Scientist: The target is Superinfection exclusion protein.

Target sequence: MKLRVWHIPQVPGKPFYISVNDIREAKKVMDILAAYDLFQLENNIKPDFCNTSGVQQWDEQRNEWYDWDIETEDDYFNNVDEYLENDEEIQKFSEELFSQLKGAVG

Starting minibinder: RRRRRRRWFRIDIAPGWRPSDLLDSTVEGLLELFADAVRDDDPDLSPEEVRAAVRGELDAASARNEDVAAVLLGRLRAQ

Backbone model:
Amino acid sequence: MKLRVWHIPQVPGKPFYISVNDIREAKKVMDILAAYDLFQLENNIKPDFCNTSGVQQWDEQRNEWYDWDIETEDDYFNNVDEYLENDEEIQKFSEELFSQLKGAVG
Amino acid sequence: RRRRRRRWFRIDIAPGWRPSDLLDSTVEGLLELFADAVRDDDPDLSPEEVRAAVRGELDAASARNEDVAAVLLGRLRAQ
């Protein structure tokens, strides 16, 4: 299954796309992009900050991208952050990433 | 197979900013993202039906986005 992250660094604007191999990689990419937007704001590289992002999957039959979701035996998820909220390795990655910014901002 | 479900996307605003500080163009852009998600799910809806569905999405917005949802709902009602 083909997956991609879409990210708009400042709404309204054009999406920037990144191909990813799985949803865990998508989450890391989304967090990296959000952190970099915040870094740019905090360091006066850009004057504003309202970004949006999500994940899309490829529909081979319709030849189009559609919004990611997953249905497990017990649950349905369309929120990547919620789906991975109990993934300790991903949470640690995100905490370490954003700690750099909070240290720079204070 | 399974039906497409309600769209989700992450929204971040500047630390320390309130959603009421958002530029009009940003508010309109956010509303259009919700509208696009609705239209992708049901492309035959009229503009009024799209607006009603967007209101439903915003009413269901997560607790993390409640303040942003309120600003967007206020703008949608003014239309």

Every structure and binding outcome here is a computed prediction, not a measurement.

The first mutant combines W17→R and D40→R. How does it fare?

Colleague: The pair is predicted to be helpful, and this mutant becomes the current lead. In a binder loop, W17 rests against target D48. Arginine keeps that contact, adding a salt bridge to D48 and a hydrogen bond to the target's P47 backbone. In the binder's first helix, D40 has no lasting partner, whereas R40 pairs with target D67. Both put positive charge beside an acidic residue, so either could explain the gain.

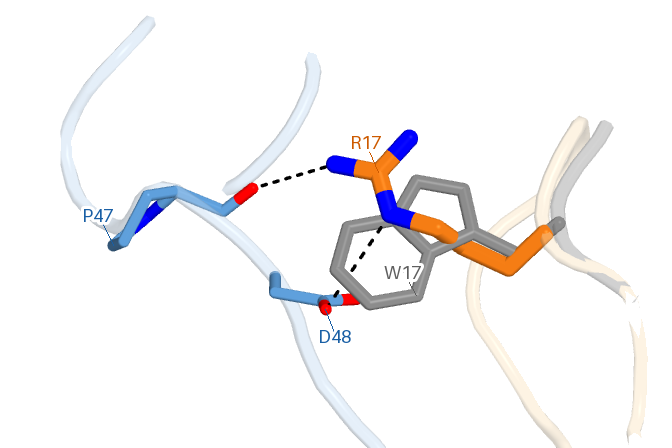
W17→R beside target P47 and D48, with the old side chain gray, the new one orange and target residues blue. Throughout, dashed lines are the polar contacts of just the one model drawn; a bond that most other predictions lack is treated as absent in the text.

Scientist: With those arginines in place, what does D21→E do?

Colleague: It is predicted to be harmless but no improvement, so D21 stays. Neither acidic side chain engages the target steadily from this loop. Binder R17 loses its hydrogen bond to target P47, at no apparent cost.

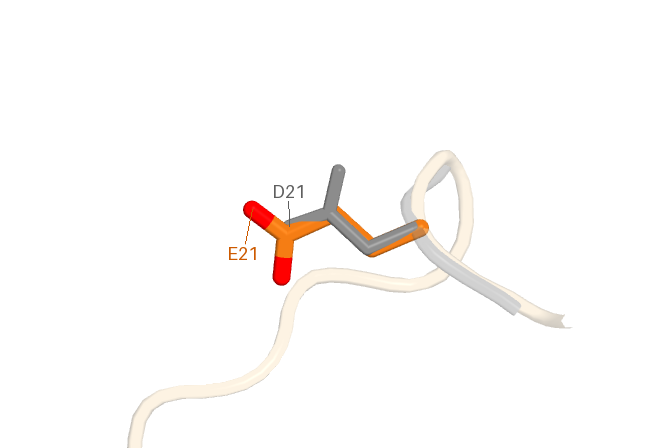
D21→E, with no target residue near enough to show.

Scientist: What about A14→G?

Colleague: That is predicted to be harmful. This loop alanine lies against target F49 and shares a backbone hydrogen bond with it. Glycine keeps only the bond. Although binder P15 gains contact with target L41, the missing methyl group and a looser backbone probably count for more.

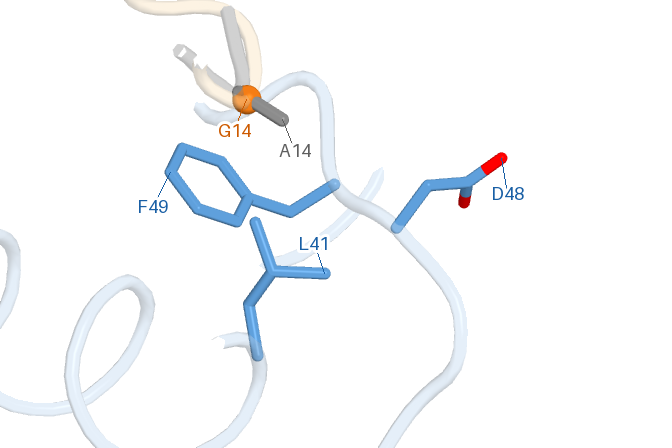
A14→G with target L41, D48 and F49.

Scientist: And L30→P?

Colleague: The prediction is that it is very harmful. L30 reaches from the binder's first helix to target V11 and C50, and the mutant cannot be placed reliably on the target. Proline lacks the backbone NH that a helix needs, so it may disrupt the helix as well as the packing.

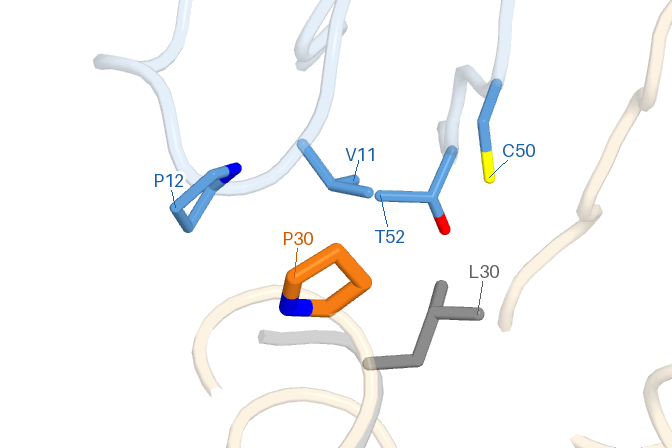
L30→P with target V11, P12, C50 and T52.

Scientist: How do F9→V and I11→L do together?

Colleague: They are predicted to be harmful. In the binder's opening loop, F9 touches target W6 and T52, while valine reaches only W6. On the binder strand, I11 sits against target T52, but leucine merely grazes C50, N51 and T52. Binder R10 gains a backbone hydrogen bond to T52, while binder L30 and L33 lose target C50 and T52, respectively. Looser packing is a plausible cause, though neither change can be blamed alone.

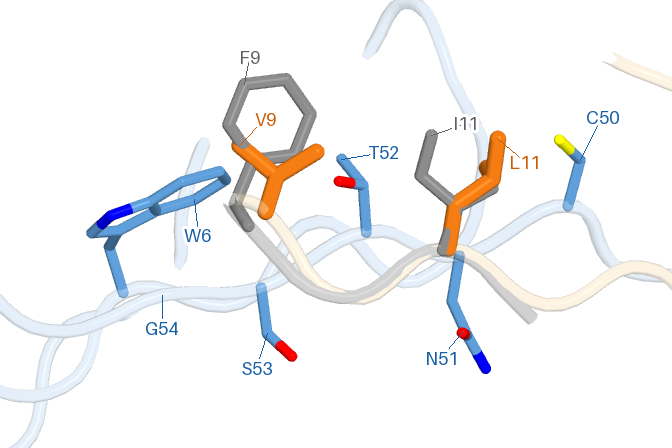
F9→V and I11→L with target W6 and C50 through G54.

Scientist: What happens with F9→W and R64→K?

Colleague: This pair comes out as harmless in the predictions, and the current lead stands. Tryptophan keeps target W6 but loses T52. In the binder's second helix, R64 brushes target E82, and lysine has no regular partner. Binder R10 again gains its bond to T52, while binder I11 and L33 lose T52 and L30 loses target C50. Those losses alone therefore seem tolerable.

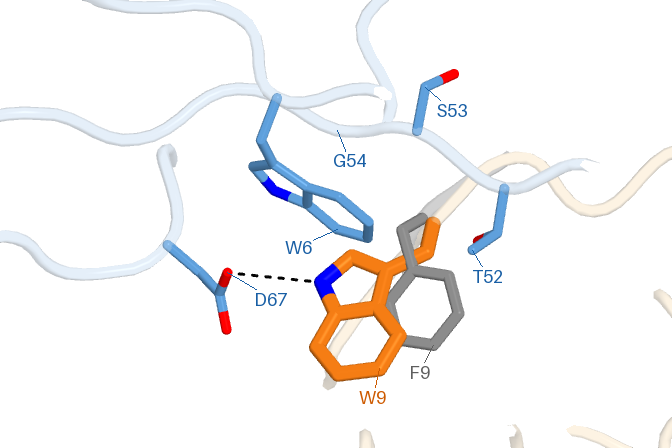
F9→W with target W6, T52, S53, G54 and D67.

Scientist: What about W8→L?

Colleague: It is predicted to be helpful and joins the current lead. Tryptophan in this loop lies against target N79, and leucine lies against N78. Binder R64 gains a salt bridge to target D81, and binder R10, I11, L30 and L33 show the same gains and losses as in the previous mutant. The smaller side chain may let the loop settle more comfortably.

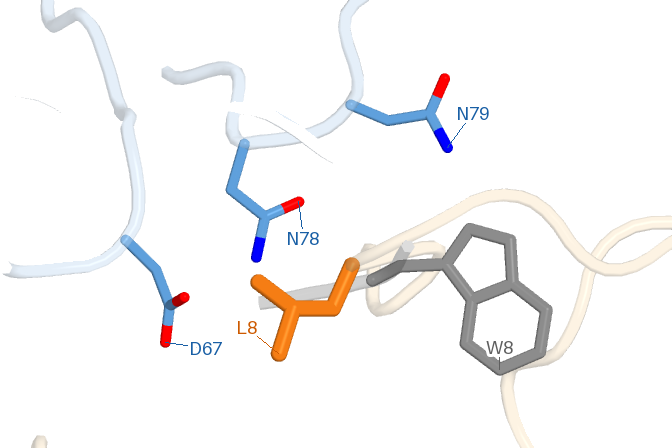
W8→L with target D67, N78 and N79.

Scientist: And R55→D?

Colleague: This change is also predicted to be helpful, so it is carried forward. Neither residue makes lasting contact with the target from the second helix. Binder A14 loses a contact with target L41, and binder R64 loses its bridge to target D81, so the contacts don't explain the gain.

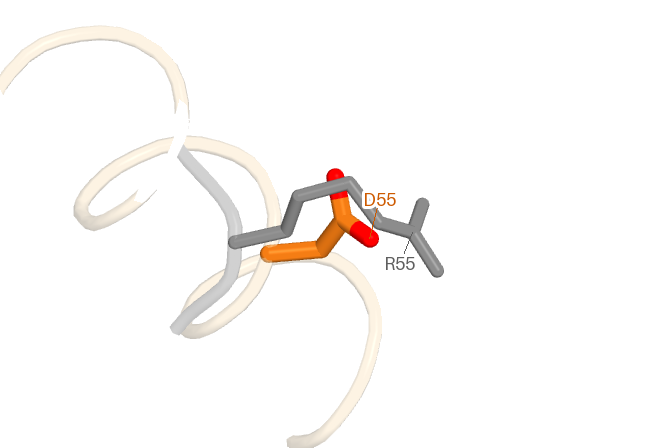
R55→D, with no target residue close enough to draw.

Scientist: How does R2→Q fare?

Colleague: It is predicted to be harmless, with no gain, so R2 remains. Glutamine gives up this loop's salt bridge to target E71, while binder A14 regains target L41. A bridge so near the end of the chain may be too exposed and mobile to contribute much.

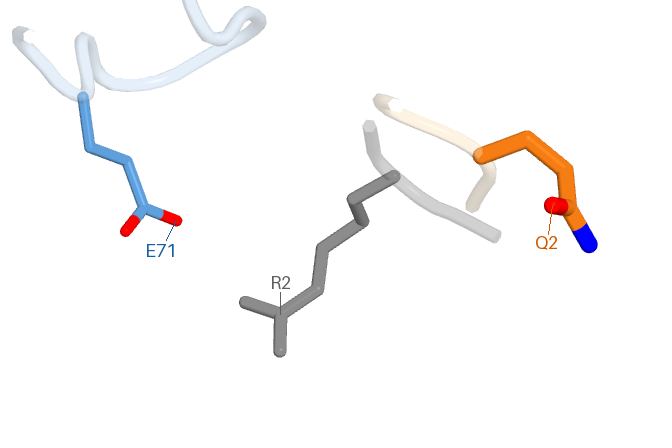
R2→Q with target E71.

Scientist: What does F34→E do?

Colleague: The predicted effect is severely harmful. F34, in the binder's first helix, has no steady hold on the target, yet the mutant has no dependable bound arrangement. The ring probably supports the binder's own hydrophobic core, where a charge would be costly to bury.

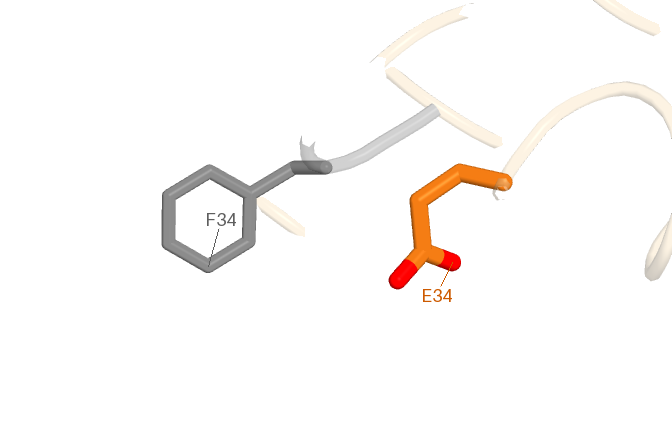
F34→E, with the mutant overlaid on the earlier design's pose and no target residue near enough to show.

Scientist: And D59→A?

Colleague: That is predicted to be harmless, leaving the current lead as it is. Neither side chain engages the target from this spot on the second helix, which fits the neutral result.

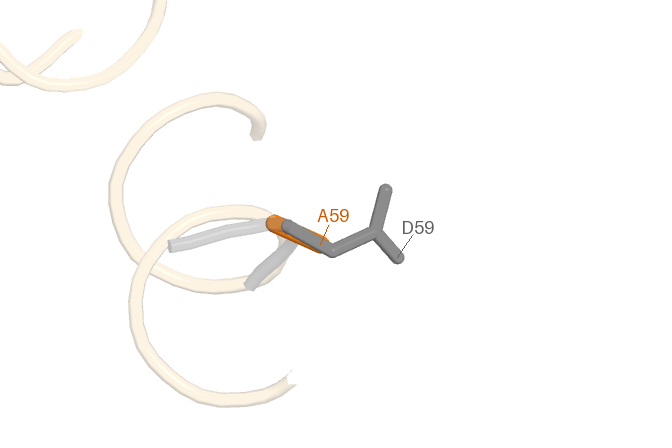
D59→A, with no target residue within drawing range.

Scientist: What happens with R17→V?

Colleague: Valine is predicted to be very harmful. It loses arginine's packing and salt bridge with target D48, along with the hydrogen bond to target P47. The binder shifts position, and its T26 loses a hydrogen bond to target Q10. This suggests that arginine's reach and charge help anchor the loop.

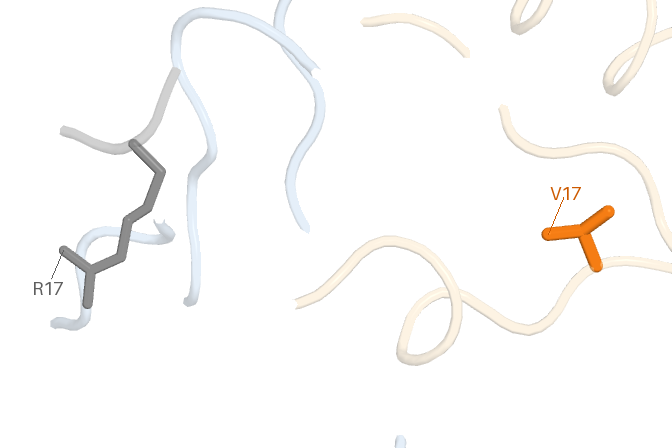
R17→V, with the old binder overlaid on the new pose and no target residue near enough to show.

Scientist: What about I13→V?

Colleague: The predictions mark it as harmful. I13 extends from the binder strand onto target C50, while valine, a carbon shorter, only skims F49 and C50. This hydrophobic spot appears to need the extra bulk.

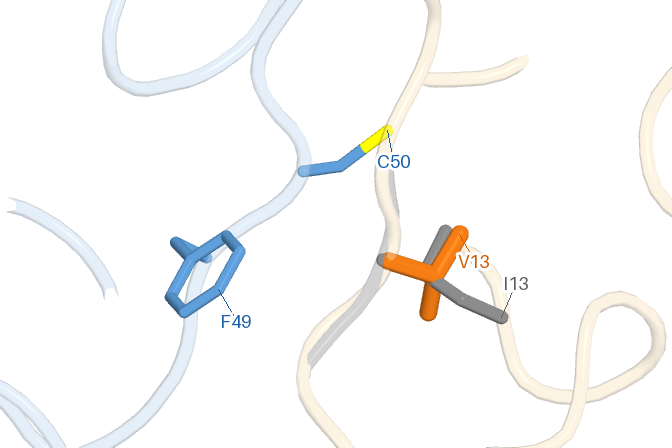
I13→V with target F49 and C50.

Scientist: How does S25→F do?

Colleague: It is predicted to be strongly harmful. Serine in the first helix lightly touches target P12. Phenylalanine makes only glancing contact with target V11 and P12, and the binder moves. The ring may not fit where the helix approaches this target loop.

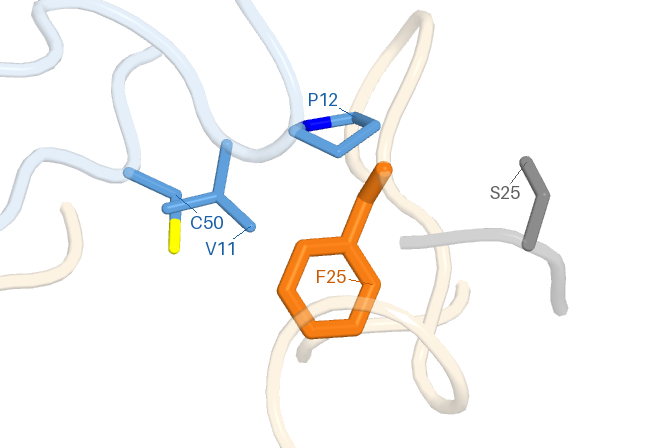
S25→F with target V11, P12 and C50, the old binder overlaid on the new pose.

Scientist: And R10→W?

Colleague: A harmful change, according to the predictions. On the binder strand, R10 forms salt bridges with target D31 and D81 and hydrogen-bonds to the backbone of target M30, despite the like charge of target K27 nearby. Tryptophan loses those interactions. It keeps the packing against M30 and the backbone pairing with target S53, touches target D31 and A34, and adds a backbone hydrogen bond to T52. Binder A14 also picks up target L41. These additions apparently cannot replace the charge pairing.

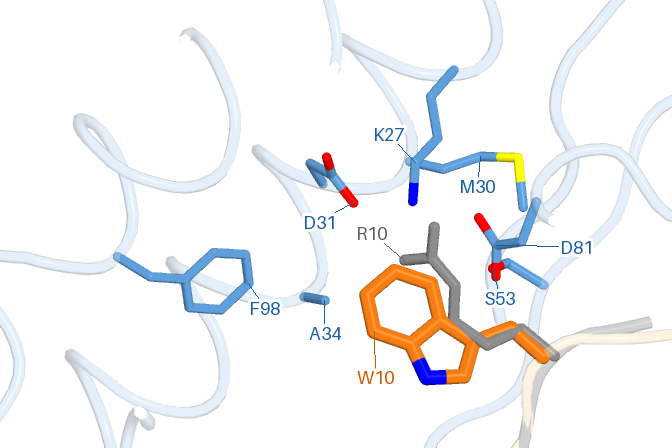
R10→W with target K27, M30, D31, A34, S53 and D81.

Scientist: What does D12→N do?

Colleague: It is predicted to be harmless, though no better, and is not kept. Both residues pair backbone to backbone with target N51, and asparagine adds another hydrogen bond to it. The backbone pairing may be what matters at this strand position.

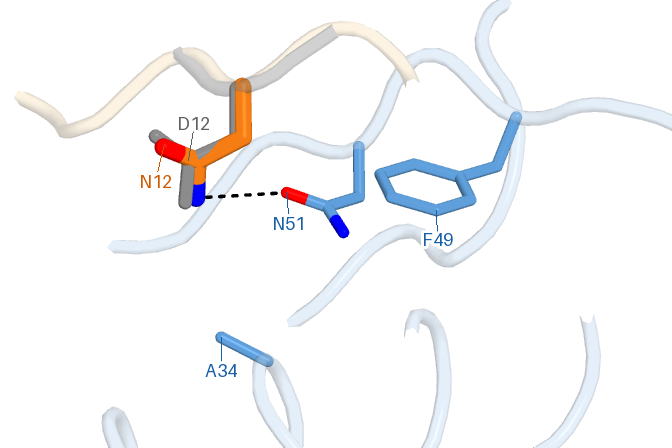
D12→N with target A34, F49 and N51.

Scientist: How about L23→P with E32→Q?

Colleague: Together they are predicted to be very harmful. Neither loop position 23 nor helix position 32 holds the target, before or after. However, binder L22 loses target C50 and binder L33 loses target I8, although binder A14 gains target L41. Proline might distort the approach to the first helix, but its effect cannot be separated from glutamine's.

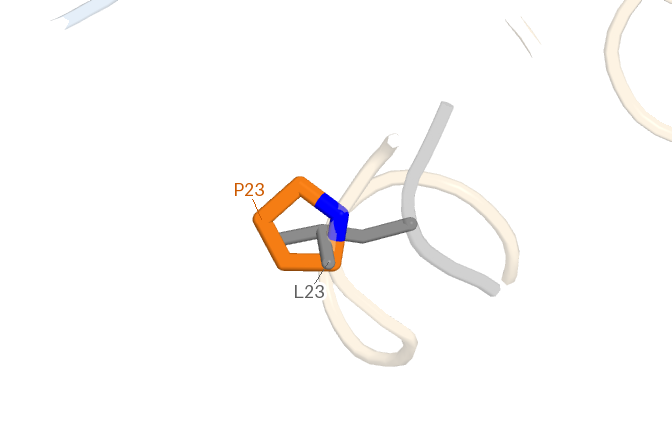
L23→P, with no target residue close enough to draw.

Scientist: What happens with R17→Y?

Colleague: Tyrosine is predicted to be highly harmful. As with valine, the contacts with target P47 and D48 disappear, the binder shifts, and its T26 loses the bond to target Q10. Bulk and a hydroxyl group seem a poor substitute for a flexible, positively charged side chain.

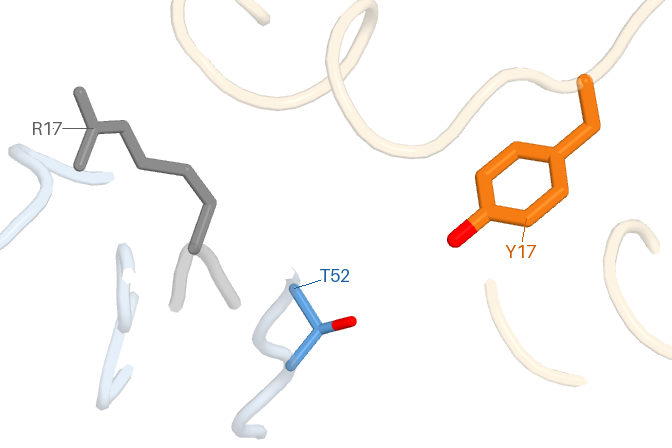
R17→Y with target T52, the old binder overlaid on the new pose.

Scientist: And L22→G?

Colleague: That is predicted to be very harmful. This loop leucine nestles against target C50, and with glycine no convincing placement of the binder emerges. Lost hydrophobic packing and added flexibility could both contribute.

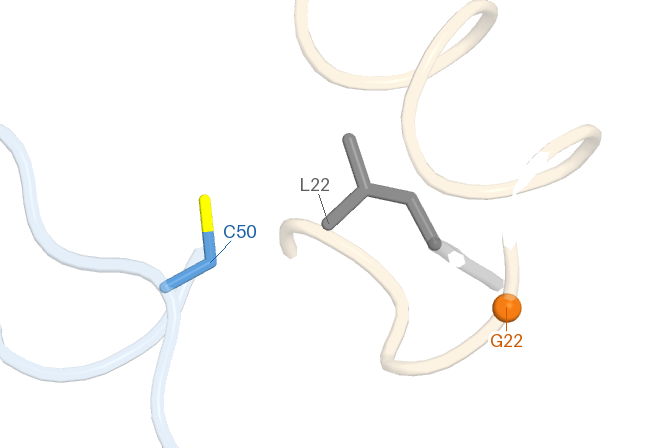
L22→G with target C50, the mutant overlaid on the earlier design's pose.

Scientist: Which design comes out best overall?

Colleague: The one carrying W8→L, W17→R, D40→R and R55→D. It is predicted to bind far better than the starting design, and its interface is modelled with confidence.

Final sequence: RRRRRRRLFRIDIAPGRRPSDLLDSTVEGLLELFADAVRRDDPDLSPEEVRAAVDGELDAASARNEDVAAVLLGRLRAQ

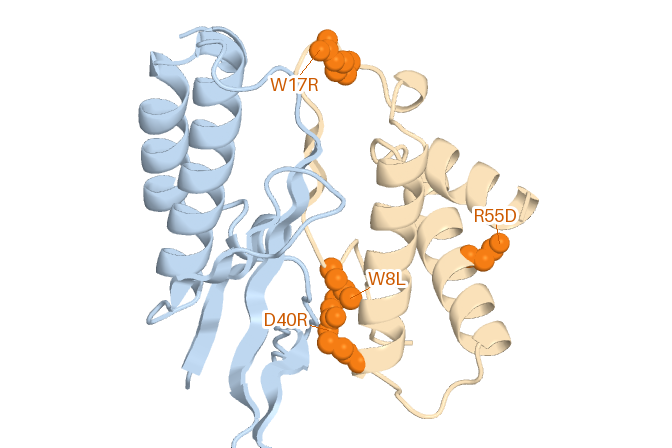
The final complex, with the target pale blue, the binder pale orange and side chains that differ from the start as orange spheres.

Scientist: So what does this target want from a binder?

Colleague: The predictions favor a binder backbone that pairs with target S53, N51 and F49 through positions 10, 12 and 14. They also favor arginines facing particular acidic residues: binder R10 at target D31 and D81, and binder R17 at target D48. Binder R40 reaches target D67, though its own contribution is unresolved, while the bridge from binder R2 seems dispensable.

The favored hydrophobic contacts put binder I13 and L22 against target C50, binder A14 against target F49, and binder L30 against target V11. Leucine is preferred to tryptophan at binder position 8, and aspartate to arginine at 55, the latter for unclear reasons.

On the binder, the predictions argue against trimming positions 13, 14 or 22, trading R10 or R17 for hydrophobic or aromatic residues, and placing a large ring at 25. They also disfavor changes likely to disturb the fold, such as proline at 30 or an acidic residue in place of F34.